Biochemist: The target is fructose-1-phosphate phosphatase YqaB: MPESPVAVLDIDGTLIDSNYQHALAWYRALRSVDEIHPVWRLHRLIGMGGDQLVTEIGGADLERRAGDRARERQGEEVDALLAEMSPLPGARDLLTAVKKRGHRLVLASSAQQRHVDAFLDKLDARDLVDAWTSSADVENSKPAPDLLETALKKLGVPADTPSVVVGDSVWDIEAAKRAGMPAIAVRSGGFGDDELRHAGAIALYDTPGDLARSLDETPLA

The starting binder is a nanobody: QVQLVESGGGMVQPGGSLRLSCAASGFTFSEYGMSWVRRAPGKGPEWVSTILLGGRFKYYADSVKGRFTISRDNAKNTLYLQMNSLKPEDTALYYCARVRFFTGGEIEFDYWGQGTQVTVSS

Backbone model:
Amino acid sequence: MPESPVAVLDIDGTLIDSNYQHALAWYRALRSVDEIHPVWRLHRLIGMGGDQLVTEIGGADLERRAGDRARERQGEEVDALLAEMSPLPGARDLLTAVKKRGHRLVLASSAQQRHVDAFLDKLDARDLVDAWTSSADVENSKPAPDLLETALKKLGVPADTPSVVVGDSVWDIEAAKRAGMPAIAVRSGGFGDDELRHAGAIALYDTPGDLARSLDETPLA
Amino acid sequence: QVQLVESGGGMVQPGGSLRLSCAASGFTFSEYGMSWVRRAPGKGPEWVSTILLGGRFKYYADSVKGRFTISRDNAKNTLYLQMNSLKPEDTALYYCARVRFFTGGEIEFDYWGQGTQVTVSS
């Protein structure tokens, strides 16, 4: 049985250059239900699942009135943007480097299942990672720890198995903190250095490629 | 408001044991990594041990590996250092420190306690 910690990696903004496309998709989806919210504010919430984002931007009233329609439309807007969402520099190198060091590797995503499937194809990651999640797997998305706990369950390991989160957003870092897991941050999701450090990231790298080259300085050594 | 208060120091003969405690207040203890750092007379600070949030990742300086054990009790907001097989060179003022950030293999600390003295002498 390996004694290496589990590596729990986010996809959007961490491995795939997609955060701003998601923000635009939400802008368009909310506009279709007569809600106009600036794209920069929506970007601040990227990393949450759609189950929490609608309530966060527009409150319980918006969730009740239009939450399901907004999520469905956002998924359609993302469908139209998928082709342009490319792997971030060194994304696959990071996955390979983590596996080479003996870590079990799970991708913990809040995205809809069909979008996670597309991202796994873009990364050519299905045979490399040991498991993955989508919004279909949890009742509560980030910053709630449910997604990370579910990721460990999918690997078939105990909930207290030593694990390290890699993410790009304050929501990843908060979920990790609530789950008792250290988190490494990458800048590639557009969140600032100070806010990622304040949220509790133990280390910060510009890109997944930079992290891959520096893994031996981290708990994923 | 952040406070770190060390205790448990004292005099001990070589080969003896001590357990240091650090009581934390003014912040959510379970969300931070914590470290022990020591300062021997006439010397600069020496990192001793670090425990990350969750308590599952523990690191030790080579000089103390196998003799010292770091632990934490998040319910009591307390950090511990069990020191066994003590040597005269372990004589130092021991500080509890909160980990701010871990960059390039270096650990940054943002808050420190006042220290507790450990003296190992024949």

Structural biologist: Every structure and effect on binding here comes from a prediction model, with nothing measured at the bench.

Biochemist: The first trial is G105R in the binder's CDR3, numbering sequentially along the chain. What does it do?

Structural biologist: G105 only grazes target E217. The swap scores below the start, which remains the incumbent. The model cannot place the variant reliably, so there are no contacts to explain the drop.

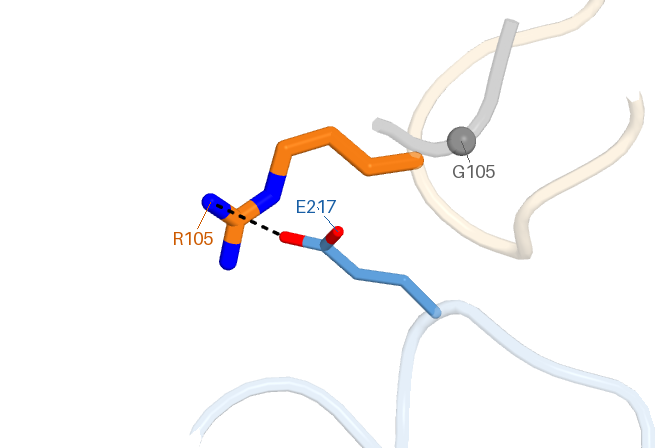
The G105R swap beside target E217, with the old side chain in gray, the new one in orange and target residues in blue. Only one of the repeated predictions is pictured each time, with dashes for its possible hydrogen bonds; a bond that most other predictions lack is treated as absent in the text.

Biochemist: What about the same swap one position earlier, G104R?

Structural biologist: G104 also makes only glancing contact with target E217. Here predicted affinity increases greatly, and the variant becomes the incumbent. R104 rests against E217, and their backbones share a hydrogen bond. Binder T103 now meets E217 too, while binder E108 gains a salt bridge with target R197. Replacing a flexible glycine may help the loop settle against the target.

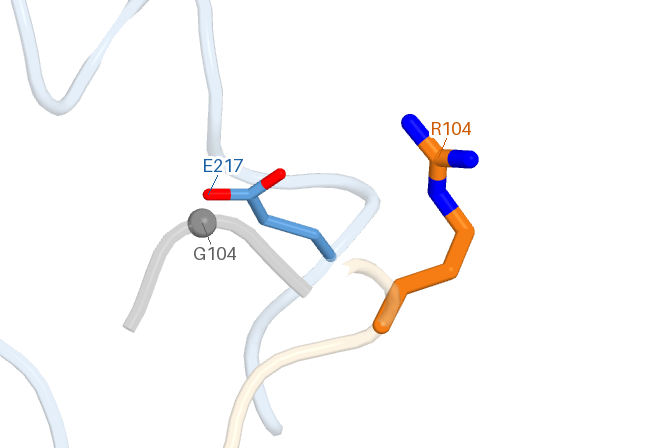
G104R near target E217, with the old binder laid onto the new pose.

Biochemist: Over in CDR2, how does R56I fare?

Structural biologist: R56 lies against target D160 and P162 and donates a hydrogen bond to the D160 backbone. Predicted binding is weaker with isoleucine, so arginine stays. I56 keeps only the P162 contact. The likely cost is the loss of D160, since isoleucine is shorter and its side chain cannot form hydrogen bonds.

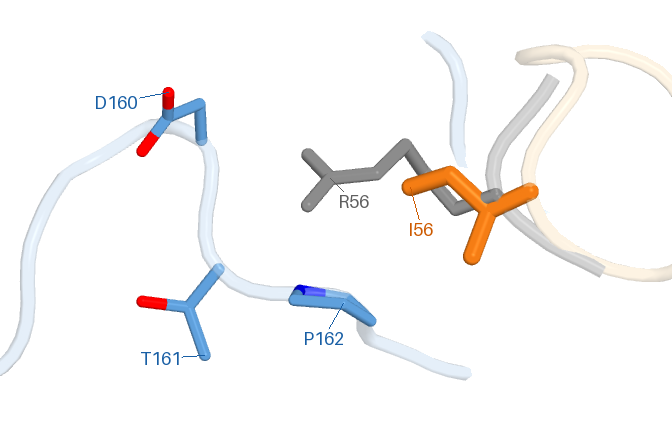
R56I with target D160, T161 and P162.

Biochemist: And L53Q, in the same loop?

Structural biologist: L53 nestles against target K177, G180, M181 and P182. The variant scores far below the incumbent and is dropped. Its placement is too uncertain to read contacts from, but I suspect a polar amide is a poor substitute for leucine against methionine, proline and the hydrocarbon stem of a lysine.

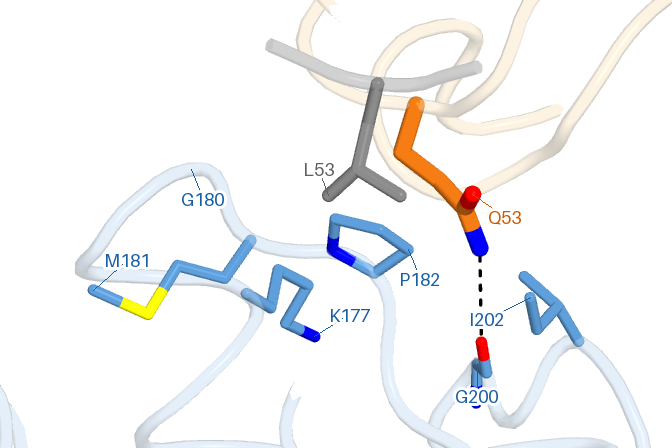
L53Q among target K177, G180, M181, P182, G200 and I202.

Biochemist: What happens with F101V in CDR3?

Structural biologist: The F101 ring contacts target R197, I202, A203 and L204. Predicted affinity is about unchanged, and the incumbent keeps its phenylalanine. V101 just brushes R197 and I202. Binder E108 also loses its salt bridge with R197, and binder R100 comes close to that same positive residue. Those changes look unfavorable, so the contacts don't explain the tie.

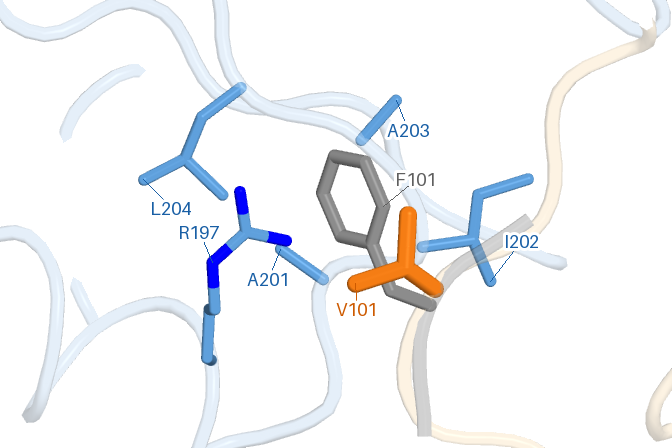
F101V facing target R197, A201, I202, A203 and L204.

Biochemist: Back at binder position 104, what does R104M do?

Structural biologist: R104 leans on target E217 and holds that backbone hydrogen bond. Methionine is superior by the score and is carried forward. It preserves both interactions, which suggests that this position needs no positive charge. Elsewhere, binder E31 forms a salt bridge with target K177, as it does in the starting design, and binder R100 approaches the like-charged target R197. The bridge may help, but the local contacts don't show why methionine is preferred.

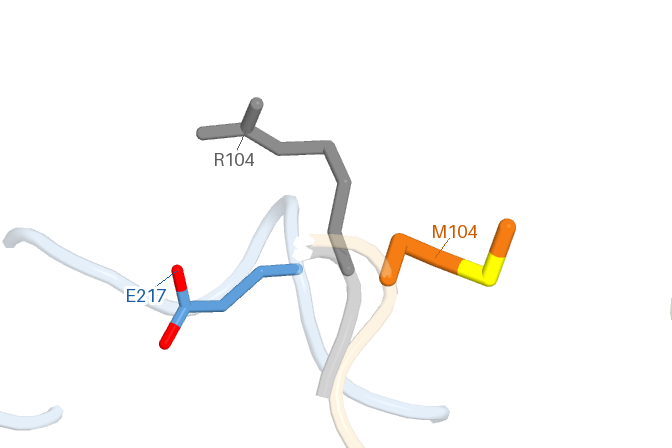
R104M next to target E217.

Biochemist: And next door, T103K?

Structural biologist: T103 sits against target E217. The swap is predicted to stabilize the complex, giving a new incumbent with both K103 and M104. Lysine keeps the contact and adds a salt bridge with E217, while binder F102 gains contacts with target I202 and P219. Pairing a long, positive side chain with the glutamate probably drives the gain, perhaps helped by the closer fit of F102.

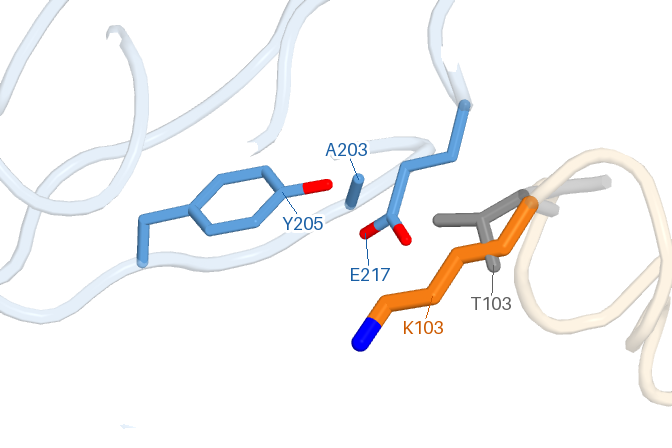
T103K with target A203, Y205 and E217.

Biochemist: How does K103I compare?

Structural biologist: K103 both touches target E217 and pairs with its charge. With isoleucine, predicted affinity decreases sharply, and lysine is retained. I103 still touches E217 but cannot form the salt bridge, so contact alone seems to be a poor replacement for the charge pair.

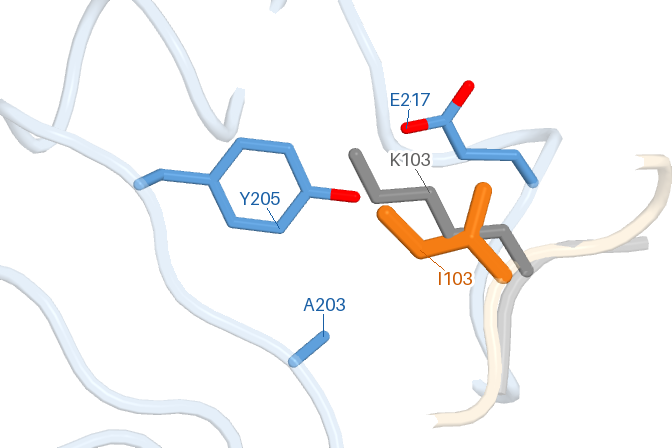
K103I beside target A203, Y205 and E217.

Biochemist: What about K103D?

Structural biologist: Again the swap replaces the lysine bridged to target E217. It scores far below the incumbent, which stands. No dependable bound structure emerges. A plausible reason is that aspartate removes the attraction and brings a negative charge toward the glutamate.

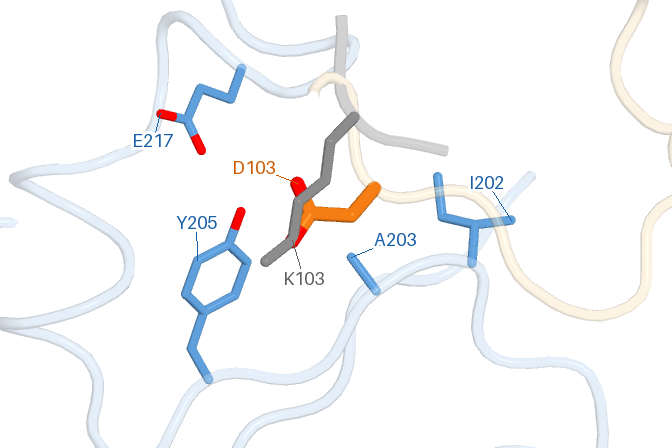
K103D with target I202, A203, Y205 and E217.

Biochemist: What comes of M104Y?

Structural biologist: M104 lies along target E217, with their backbones hydrogen-bonded. Tyrosine is predicted to destabilize the complex severely, so methionine stays. The model is unsure where this variant sits. Arginine and methionine are both flexible and unbranched, and a rigid ring may not fit where they do.

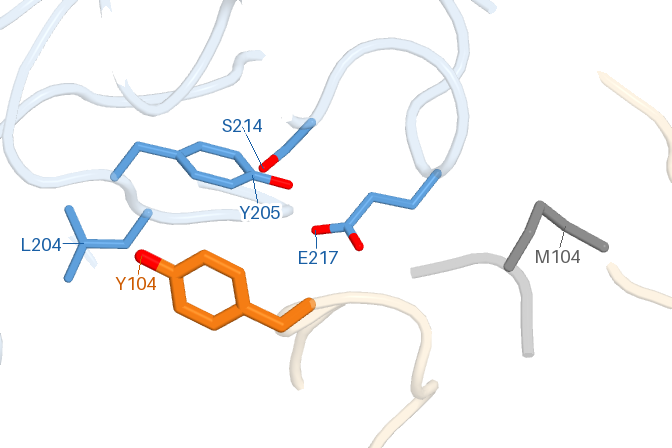
The M104Y variant laid onto the earlier design's pose, with target L204, Y205, S214 and E217.

Biochemist: Returning to CDR2, how does the Y59M trial go?

Structural biologist: Y59 has only a faint contact with target P219. Predicted binding is much weaker after the swap, and the incumbent is unchanged. The variant has no trustworthy placement, and so slight a contact doesn't account for so large a loss. The tyrosine might support the shape of the binder's own loop, but that is a guess.

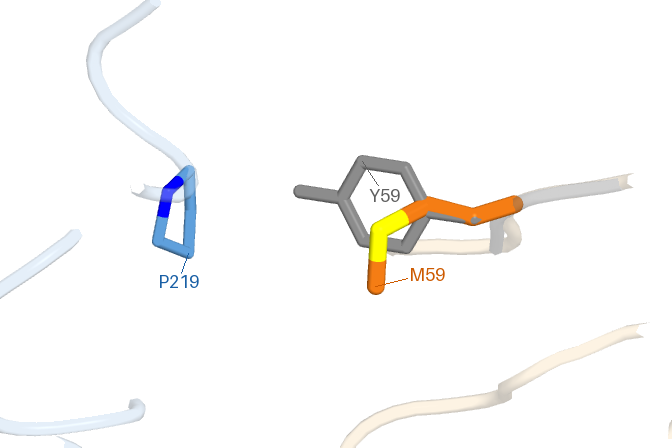
The Y59M variant laid onto the earlier design's pose, near target P219.

Biochemist: And K103Y in CDR3?

Structural biologist: The incumbent's K103 forms the ion pair with target E217. Tyrosine is far inferior by the score and is not kept. The predicted arrangement is too doubtful to interpret. The missing charge could be reason enough, as with isoleucine, so we can't single out the bulk of the ring.

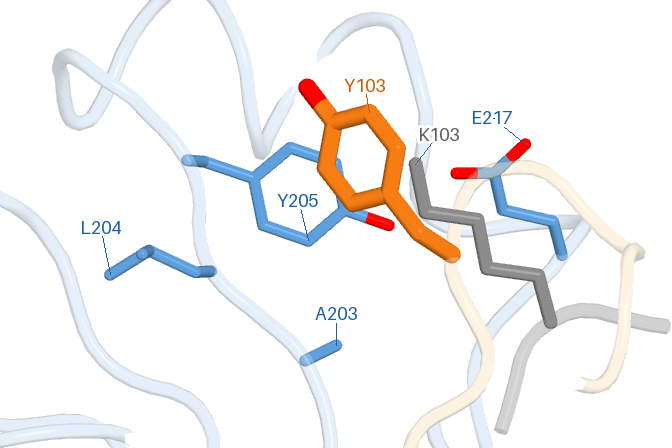
The K103Y variant laid onto the earlier design's pose, with target A203, L204, Y205 and E217.

Biochemist: What does a small polar residue do there, with K103S?

Structural biologist: The starting point is the same lysine, paired with target E217. Predicted affinity decreases steeply, so K103 remains. S103 merely skims target Y205 and no longer engages E217. Binder L53 gains a contact with target G180, but binder E31 loses its bridge to target K177, and binder F102 loses target P219. Serine probably lacks both the reach and the charge to hold E217, and the effect appears to spread across the interface.

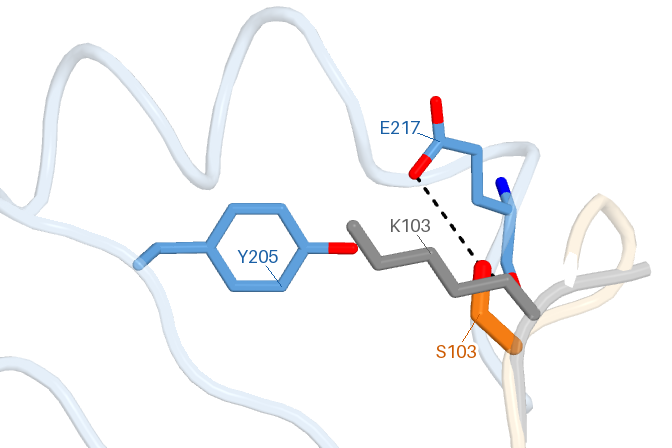
K103S near target Y205 and E217.

Biochemist: How about L53F in CDR2?

Structural biologist: In the incumbent, L53 fits against target K177, M181 and P182. Phenylalanine scores far below leucine and is set aside. F53 keeps M181 and P182 and picks up G180, but loses K177. Taken with the glutamine result, this suggests that the site depends on leucine's size and shape as well as its nonpolar character.

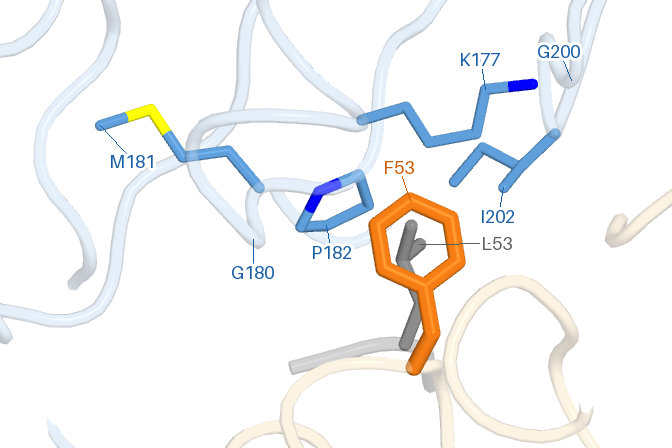
L53F among target K177, G180, M181, P182, G200 and I202.

Biochemist: Which design ranks highest overall?

Structural biologist: The one carrying T103K and G104M, which scores far above the start: QVQLVESGGGMVQPGGSLRLSCAASGFTFSEYGMSWVRRAPGKGPEWVSTILLGGRFKYYADSVKGRFTISRDNAKNTLYLQMNSLKPEDTALYYCARVRFFKMGEIEFDYWGQGTQVTVSS

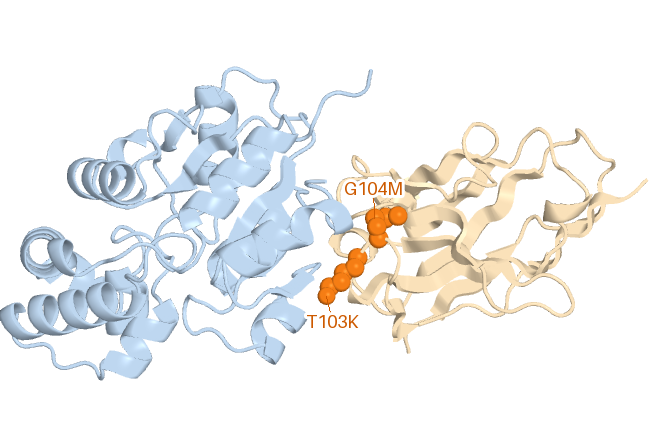
The whole final complex, with the target in pale blue, the binder in pale orange and the side chains that differ from the start as orange spheres.

Biochemist: So what does this target want from a binder?

Structural biologist: The predictions favor a CDR3 that holds target E217 in two ways, through a salt bridge from binder position 103 and a backbone hydrogen bond from 104. Lysine is preferred at 103, and a long, flexible side chain at 104, with methionine ahead of arginine and both well ahead of glycine. Beside them, binder F102 pairs its backbone with target I202 and touches P219, though no swap tests it. Binder position 101 is more forgiving, with valine doing about as well as phenylalanine.

In CDR2, the predictions favor leucine at 53 against target K177, M181 and P182, and arginine at 56 to reach the backbone of target D160. Binder L52 and F57 add nonpolar contact around target P182, with F57 extending to P5, P162, S163, V164 and P219. In CDR1, E31 pairs with target K177. Those three binder residues are never varied, so the case for them rests on modelled contacts alone.

The swaps to avoid, by these predictions, are those that remove or reverse the positive charge at binder position 103, along with tyrosine at 104, glutamine or phenylalanine at 53, and isoleucine at 56. Arginine at 105 and methionine at 59 are also disfavored, so a residue that hardly meets the target is not necessarily free to change.